The target is an alpha/beta hydrolase from an unclassified Acinetobacter.

Target sequence: MPWIQKNAPAKVDSKKTVLLGSSLGGLSSAYLALENPNQISHVVPLSGSFWWQNAPTDLPNGMSKIIRDKTSQPKQHWFITANSYESSRNNNELSILETSPIVAADLKSKGHDVHYQSYIGGHSYAVWQVALQDALKHFFVHK

Starting minibinder sequence: QNELSLVVDDDGDIKVRFRGNIGDVFVIQYNDDDDDDEDEFTLLVIDASGQISRFTFRVRRRRRR

Computed backbone of the complex, before any changes:
């Protein structure tokens, strides 16, 4: 995203930049991070809407197509979460709970550092707050 | 409406209060300049329409005991 480069502080060589969001924001965070791999070092898609823009019938979702089509990317660090009550499907679409681990596996196969974790709960900030805490500890509080 | 609050205790435990609109994107930039005891975080919120809000706050990171 040229906007992120334009609006970020001038020096980023000592910085870690985390992109995060929940639901559609999780999907958007993943897209933006993959579009800006030299500016975004860490990504936290919380219950990402990876069912969005279903892929052709031979792929599980649209994000998987984007990831699998990438040929070379700088490594990024991912903390991907989904919640146990996010298993609802519409028509033949896979759910958040079904697509999130697939996206995580696709990213891992492309050389990213990926942590996937599920939580007991629903589509709510009560769970996302805990998940975000865990993601930040995972990335920055390692001892 | 939007809330992101970070506190790091002496044991390195992070406590987060986090609430926003579904669809918002949050950017946290962590400065690792160790010249002071506080970390500077910049929060950018990008809403579903692509409009951007910027917030800057400091979080006490280290305690020595």
């Amino acid at each position: 995203m040229p906007w992120i480069q334009k609006n970020a502080p001038a020096k980023v060589d000592s910085k870690k930049t985390v992109l995060l969001g929940s639901s559609l924001g999780g999907l958007s965070s993943a897209y933006l991070a993959l579009e800006n791999p030299n500016q975004i070092s860490h990504v936290v898609p919380l219950s990402g809407s990876f069912w969005w823009q279903n892929a052709p019938t031979d792929l599980p979702n649209g994000m998987s197509k984007i990831i699998r089509d990438k040929t070379s990317q700088p490594k990024q660090h991912w903390f991907i979460t989904a919640n146990s009550y996010e298993s609802s499907r519409n028509n033949n679409e896979l759910s958040i709970l079904e697509t999130s681990p697939i996206v995580a596996a696709d990213l891992k196969s492309k050389g990213h550092d990926v942590h996937y974790q599920s939580y007991i709960g629903g589509h709510s900030y009560a769970v996302w707050q805990v998940a975000l805490q865990d993601a930040l500890k995972h990335f920055f509080v390692h001892k | 409406q939007n809330e992101l609050s970070l506190v790091v205790d002496d044991d390195g435990d992070i406590k987060v209060r986090f609430r926003g609109n579904i669809g918002d994107v949050f950017v946290i930039q962590y400065n690792d300049d160790d010249d002071d005891d506080e970390d500077e975080f910049t929060l950018l919120v990008i809403d579903a329409s692509g409009q951007i809000s910027r917030f800057t706050f400091r979080v006490r990171r280290r305690r020595r005991r």

All structures and binding outcomes here are predictions from modeled target–binder complexes, not measurements.

## Round 1: I14Q, V16E

In the I14Q, V16E variant, the binder's predicted hold on the target is weaker. Both positions lie on binder strand 2, where I14 rests against target V141, and V16 meets target L132 and Q133 while making backbone hydrogen bonds to Q129 and Q133. The variant cannot be placed reliably on the target. Polar side chains probably suit these partly hydrophobic sites poorly, though the two effects cannot be separated. The starting design remains the current lead.

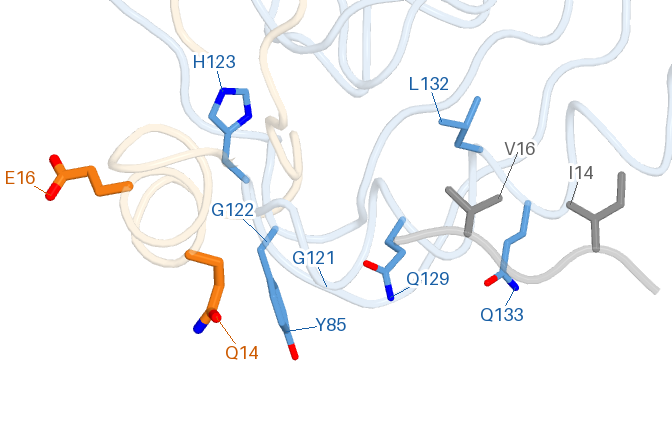
V16E and I14Q laid onto the earlier pose, with old side chains gray, new ones orange and target residues, including Q129, L132 and Q133, blue. These views use one predicted model apiece and draw its polar contacts as dashes; the text counts only contacts that most of the models share.

## Round 2: G20W, V27I, I28R

A quick modeling pass on G20W, V27I and I28R suggests that they hurt binding. In the current lead, loop residue G20 makes a backbone hydrogen bond to target Y125. On binder strand 3, V27 touches target L19, while I28 pairs its backbone with target V18 and lies against V18 and L20. No dependable complex emerges for the variant. A charge among those nonpolar residues is a plausible cause, as is added bulk in the loop. None of the replacements is kept.

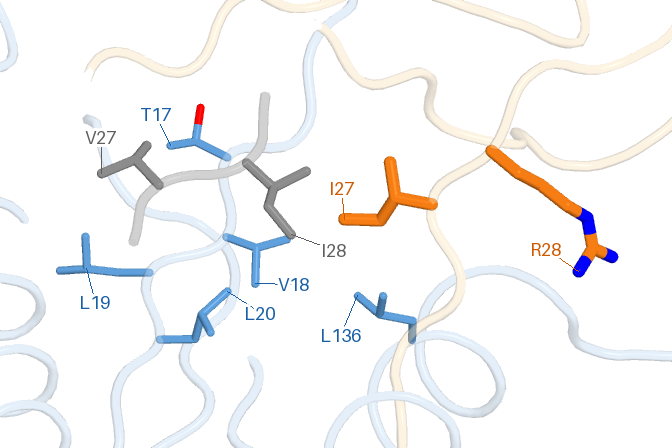
V27I and I28R laid onto the earlier pose, with target V18, L19, L20 and L136.

## Round 3: I22E, L44Y, R54T

When I22E, L44Y and R54T are modeled, the complex is stabilized. In the binder's loop, E22 keeps the isoleucine's contacts with target S23 and W128 and adds a hydrogen bond to H123. Y44 on strand 4 grazes target W3, while T54 on strand 5 gives up the arginine's bond to the backbone of target N7. Binder N21 also loses its bond to target Y125. The glutamate's polar contact may help, but no replacement is tested alone. This variant becomes the current lead.

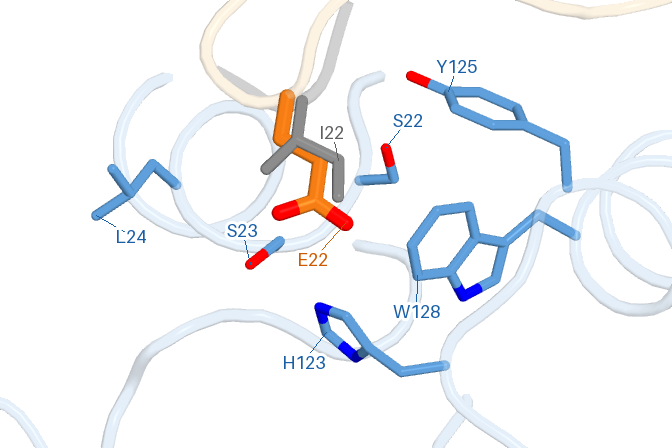
I22E with target S23, L24, H123 and W128.

## Round 4: I14L, E22P

With I14L and E22P, the binder's predicted hold is about the same. On strand 2, L14 still meets target L136 and K137, and trades V141 for contact and a backbone hydrogen bond with Q133. P22 loses the glutamate's contacts with target S23, H123 and W128, and binder I52 leaves target W3. Gains and losses may cancel, or these contacts may matter little. The current lead is unchanged.

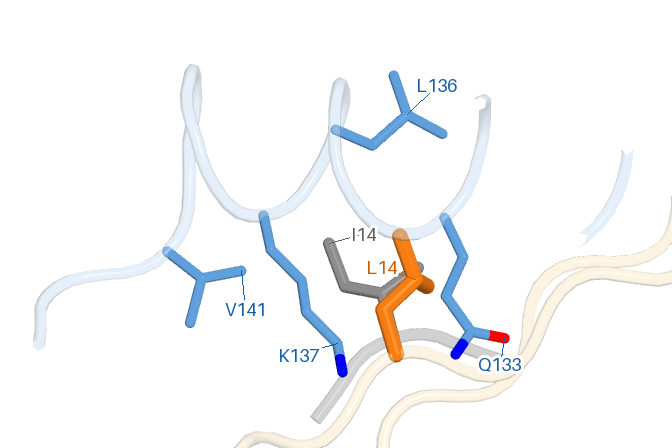
I14L with target Q133, L136, K137 and V141.

## Round 5: K15R, I28T

In the model, K15R with I28T seems to hurt binding. Binder K15 on strand 2 only brushes target Q133, whereas I28 sits among target V18, L20 and L136. The variant finds no convincing binding position. Threonine is branched like isoleucine but smaller and more polar, so a poorer match to that hydrophobic cluster is the likelier explanation. Both replacements are dropped.

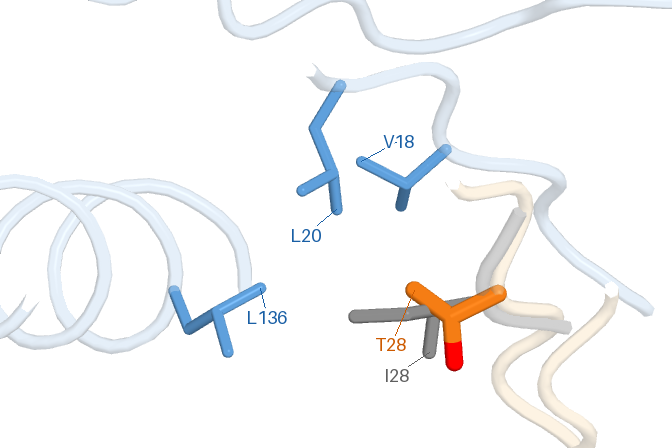
I28T with target V18, L20 and L136.

## Round 6: I14G, R17K, G20W

Modeling I14G, R17K and G20W gives a less stable complex. W20 reaches from the binder's loop to target S22, L46, Y125, W128 and L132, with a hydrogen bond to S22. Strand 2, however, loosens: G14 loses target L136, K137 and V141, K17 makes no lasting contact, and V16 loses target L132 and its bonds to Q129 and Q133. The tryptophan's new contacts apparently fail to compensate, and its bulk may even displace the strand. The current lead stays.

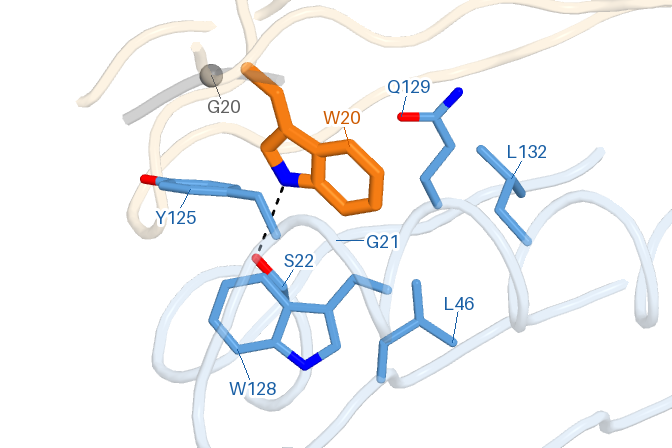
G20W with target S22, L46, Y125, W128 and L132.

## Round 7: R17V, F18L, I28T

The R17V, F18L, I28T variant has a weaker predicted grip. Binder R17 only skims target Q129, but its strand 2 neighbor F18 fills a pocket formed by target L20, L46, Y125, W128, Q129 and L132. The variant's placement is too uncertain to show new contacts. Leucine may underfill the pocket, while T28 again offers less nonpolar surface to target V18, L20 and L136. Nothing is carried forward.

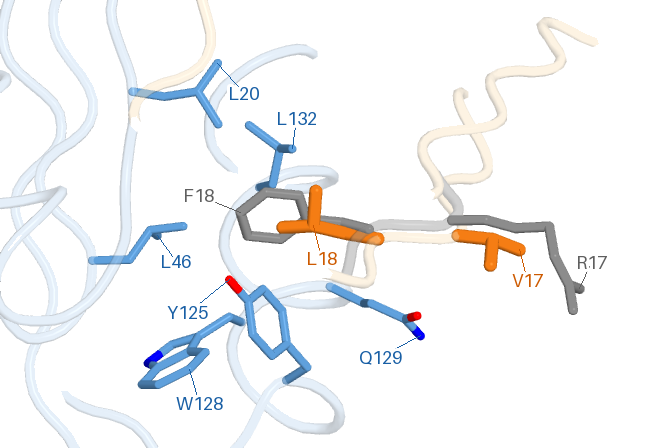
F18L and R17V with target L20, L46, Y125, W128, Q129 and L132.

## Round 8: D13Y, D24E, F26W

A quick pass on D13Y, D24E and F26W predicts little change in binding. On binder strand 3, W26 keeps both the backbone pairing and the side-chain contact with target L20, suggesting room for a larger ring. Y13 on strand 2 settles against target K137, and loop residue E24 stays peripheral. Binder E22 gains a backbone bond to target Y125, while I52 loses target W3. With no clear benefit, the current lead is retained.

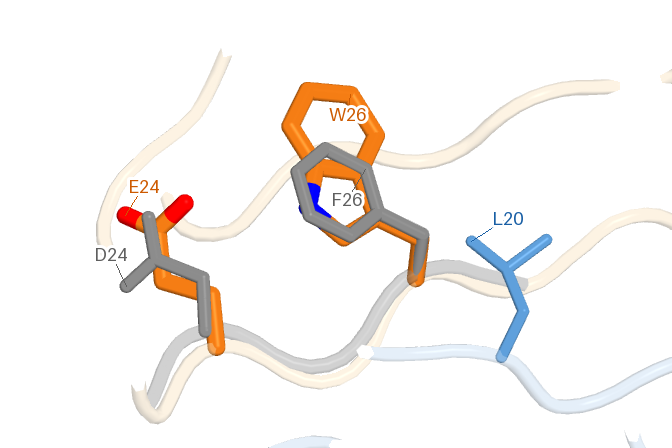
F26W and D24E with target L20.

## Round 9: K15R, N21S, D24V

With K15R, N21S and D24V, the modeled complex is more stable. Binder R15 and V24 touch the target as lightly as their predecessors, and loop residue S21 loses a faint contact with target Y125. Binder R19 now leans on that tyrosine, E22 moves from target S23 and H123 to L24, and V16 loses its bond to target Q129. These shifts do not clearly explain the gain. All three replacements enter the current lead.

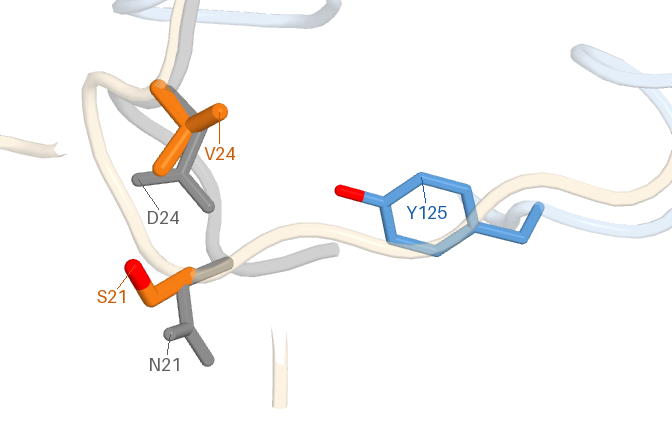
D24V and N21S with target Y125.

## Round 10: I28K, Y44F

In the I28K, Y44F variant, the predicted hold is far weaker. Beforehand, binder I28 nestles among target V18, L20 and L136, and Y44 lies against target W3. Afterward, no reliable arrangement is found. Phenylalanine removes only a hydroxyl, whereas lysine brings a charge into a hydrophobic site, so suspicion falls mainly on position 28, in line with the arginine and threonine variants. The current lead stands.

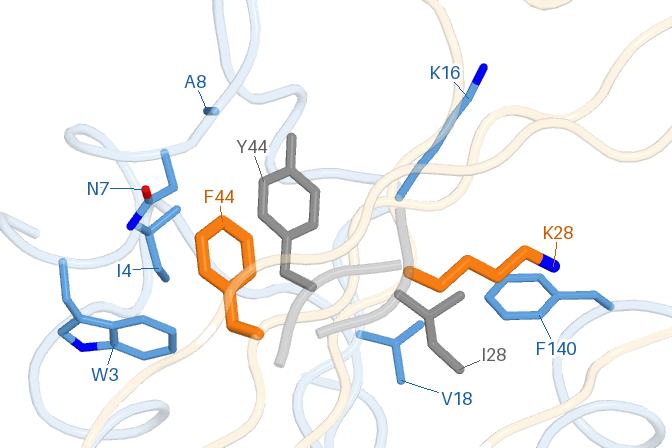
I28K and Y44F with target W3, K16, V18 and F140.

## Round 11: S5V, E22P, G23A

S5V, E22P and G23A together seem to hurt predicted binding. Position 5 on binder strand 1 has no lasting target contact either way. In the loop, P22 gives up the glutamate's contact with target L24, and A23 grazes target L24 and G25 but no longer S28. Proline and alanine both restrict the backbone, which may disfavor the loop's bound shape, although proline is tolerated in the different setting of round 4. The variant is set aside.

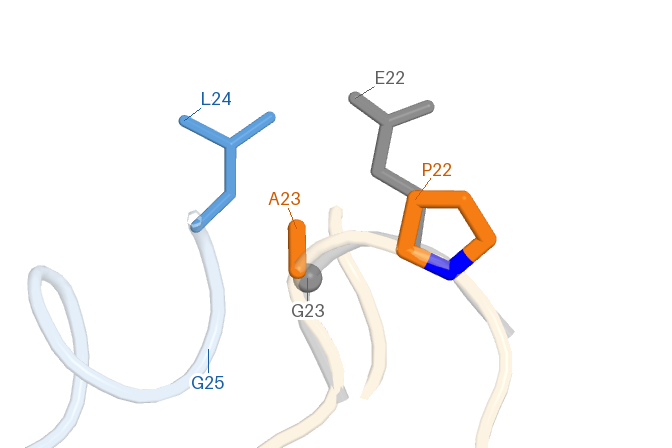
G23A and E22P with target L24 and G25.

## Round 12: V25R, Y44I

When V25R and Y44I are modeled, the complex is stabilized. On binder strand 3, V25 touches target L19 and S28. The longer R25 instead lies along the target helix at G25, S28 and L32 and hydrogen-bonds to S28. Binder R15 also closes on target Q133, while I44 lets go of target W3 and I14 loses target L136, K137 and V141. Arginine's nonpolar stem and polar tip plausibly outweigh those losses, though Y44I may contribute. Both join the current lead.

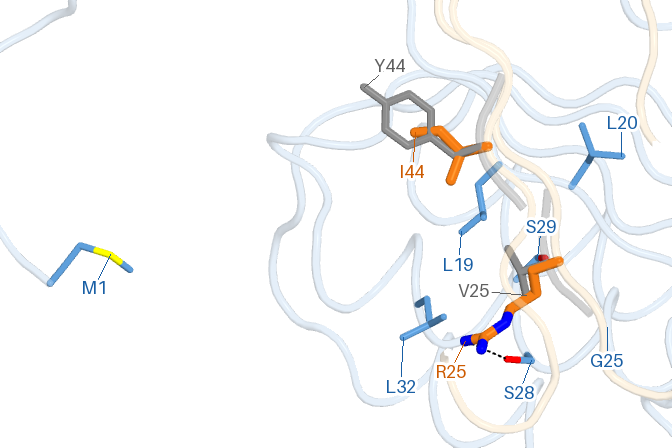
V25R and Y44I with target L19, G25, S28 and L32.

## Round 13: R15Q, V24A

With R15Q and V24A, the binder is expected to hold the target less firmly. On strand 2, Q15 only brushes target Q133, where arginine makes fuller contact. In the loop, A24 keeps faint contacts with target G21 and G25 but no longer reaches Y125. The shorter side chains may cover less surface, but such small differences explain the result only weakly. The current lead keeps R15 and V24.

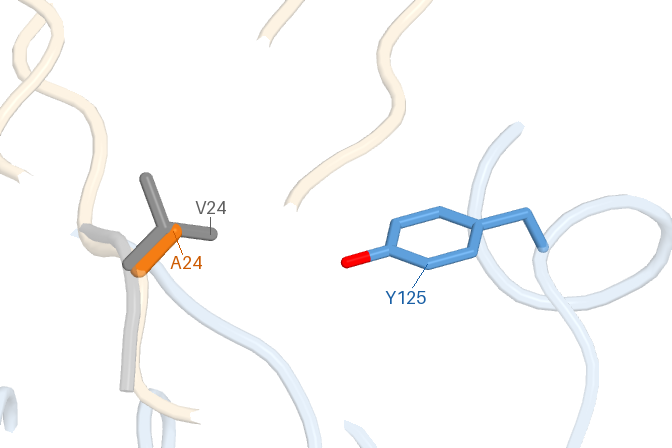
V24A with target Y125.

## Round 14: V16S, G20Y, Q29Y

A modeling pass on V16S, G20Y and Q29Y suggests severe harm to binding. In the current lead, V16 sits against target L132, Q133 and L136, G20 bonds to target Y125, and Q29 on strand 3 rests on target T17. The variant yields no trustworthy complex. Serine removes hydrophobic surface and either tyrosine could crowd the interface, echoing earlier variants with a polar residue at 16 or a bulky one at 20. None is kept.

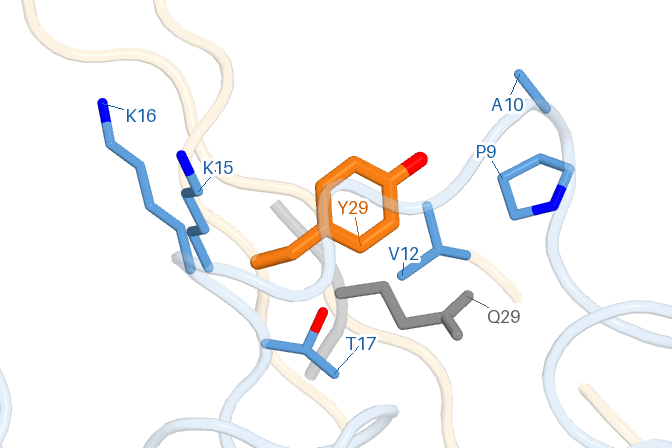
Q29Y with target V12, K15, K16 and T17.

## Round 15: Y30K, I52V

Modeling Y30K with I52V gives a more stable complex. On binder strand 3, K30 preserves the backbone pairing with target K16 and adds contact with F140, probably through its hydrocarbon stem. Binder I14, I28 and F41 also gather around that ring, and V52 on strand 5 gains target W3. Binder R15 loses its contact with target Q133, and N31 its bond to target S14. The added nonpolar contact is a likely source of the gain, and the pair is carried into the current lead.

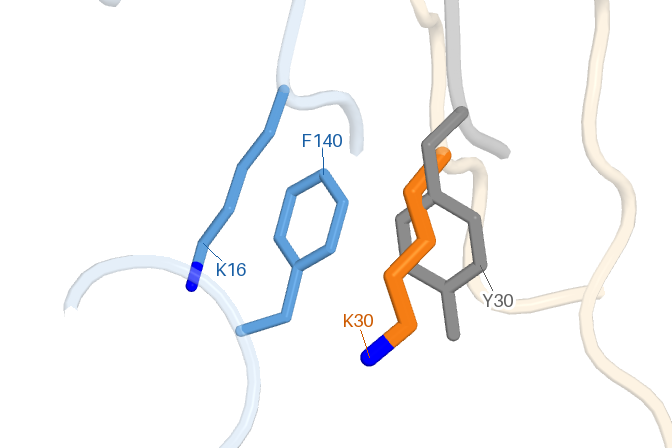
Y30K with target K16 and F140.

## Round 16: G23L, N31L, F41Y

The G23L, N31L, F41Y variant has a much weaker predicted hold. In the current lead, loop residue G23 skims target L24 and G25, N31 on strand 3 skims target S14 and K15, and F41 on strand 4 meets target F140. The variant cannot be positioned with confidence. Leucine may crowd the loop, or the tyrosine hydroxyl may be buried without a partner, but the cause is unresolved. The current lead is unchanged.

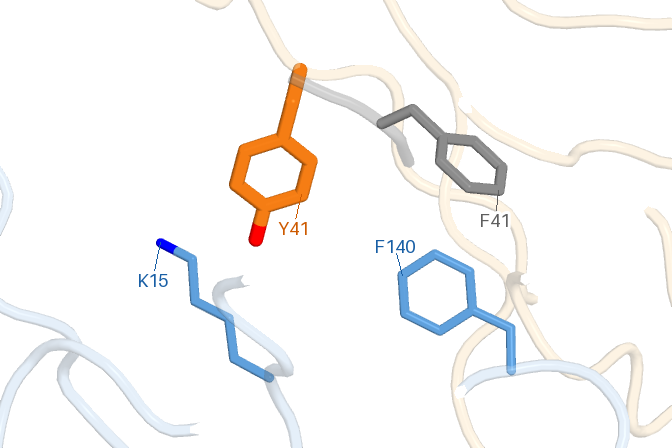
F41Y laid onto the earlier pose, with target K15 and F140.

## Round 17: I14L, F18M

In the model, I14L with F18M seems to hurt binding greatly. Binder M18 keeps target Y125 and W128 and the backbone bond to Q129, but loses L20, L46 and L132. A slim, flexible chain apparently fills this pocket less well than a ring. Meanwhile, binder L14 retains target L136 but loses F140, and binder I28 and F41 lose F140 too, so either replacement could be costly. Neither is adopted.

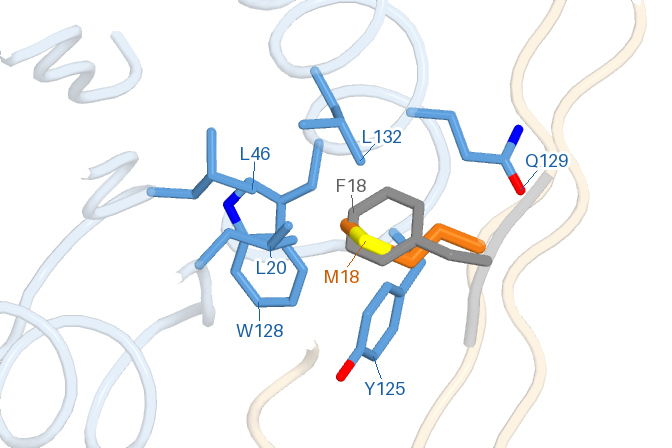
F18M with target L20, L46, Y125, W128, Q129 and L132.

## Round 18: R17D, F18W, R25V

When R17D, F18W and R25V are modeled, the complex is strongly destabilized. No reliable binding position remains to compare with the old contacts. Tryptophan may be too large for the pocket that binder F18 occupies, and valine cannot supply the side-chain hydrogen bond from R25 to target S28. Binder R17 only grazes target Q129, though reversing its charge could also matter. The current lead stays.

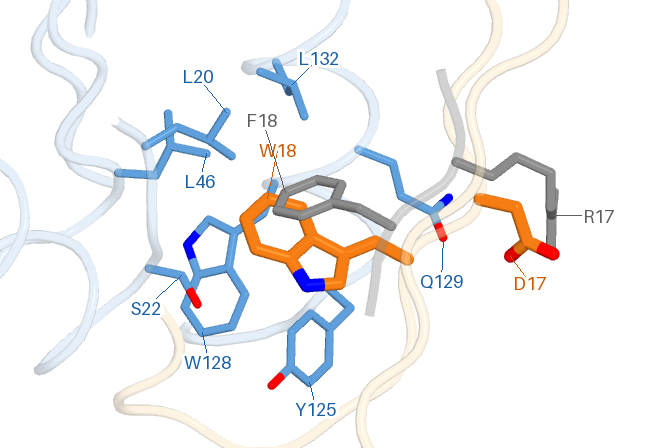
F18W and R17D with target L20, L46, Y125, W128, Q129 and L132.

## Round 19: I14L, R25V

In the I14L, R25V variant, the predicted hold is far weaker. Binder V25 touches target L19, G25 and S28 but loses L32 and the hydrogen bond to S28. Target F140 loses contact with binder positions 14, 28, 30 and 41. New contacts from binder L6, F18 and V27, to target L136, S22 and L19 respectively, do not appear to compensate. As in round 17, L14 may disturb the cluster around F140, which has not yet formed when it is tolerated in round 4. Neither replacement is kept.

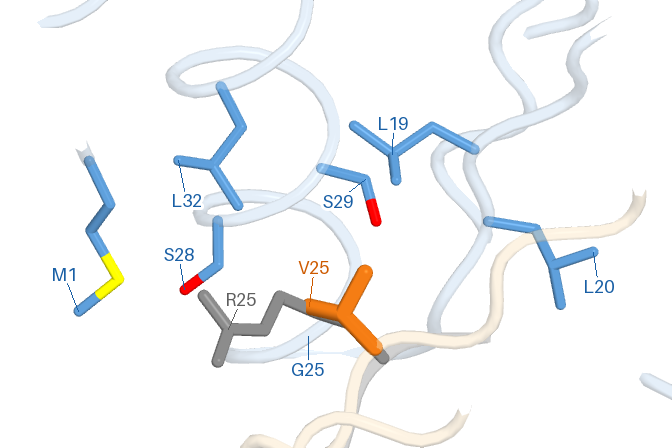
R25V with target L19, G25, S28 and L32.

## The resulting design

The best design overall comes from round 15 and is predicted to bind far better than the start. It carries K15R, N21S, I22E, D24V, V25R, Y30K, L44I, I52V and R54T.

Final sequence: QNELSLVVDDDGDIRVRFRGSEGVRFVIQKNDDDDDDEDEFTLIVIDASGQVSTFTFRVRRRRRR

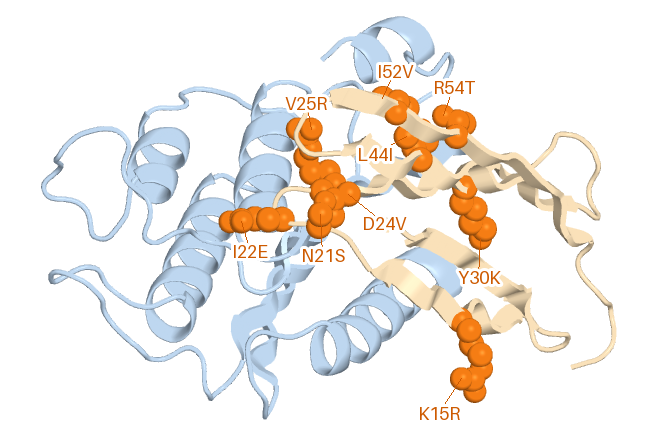
The whole final complex, with the target pale blue, the binder pale orange and side chains that differ from the start as orange spheres.

## What this target wants

The predictions favor a binder whose strand 3 pairs with the target's strand, joining the backbones of binder positions 26, 28 and 30 to target L20, V18 and K16. Hydrophobic side chains build on that pairing: phenylalanine at 18 for the pocket by target L46 and W128, valine at 16 against target L132 and L136, and isoleucine at 28. Position 26 accepts phenylalanine or tryptophan. Binder I14, I28, K30 and F41 surround target F140, while V27, I44 and V52 cover target W3. At 25, the favored side chain is arginine, long enough to reach target L32 and able to bond to S28.

Because the replacements come in groups, individual preferences are inferences. The predictions disfavor variants with polar or charged residues at binder positions 16 and 28, with leucine, methionine or tryptophan at 18, or with larger residues in place of the loop glycines at 20 and 23. They also argue against changes that break up the contacts around target F140, even those as conservative as isoleucine to leucine.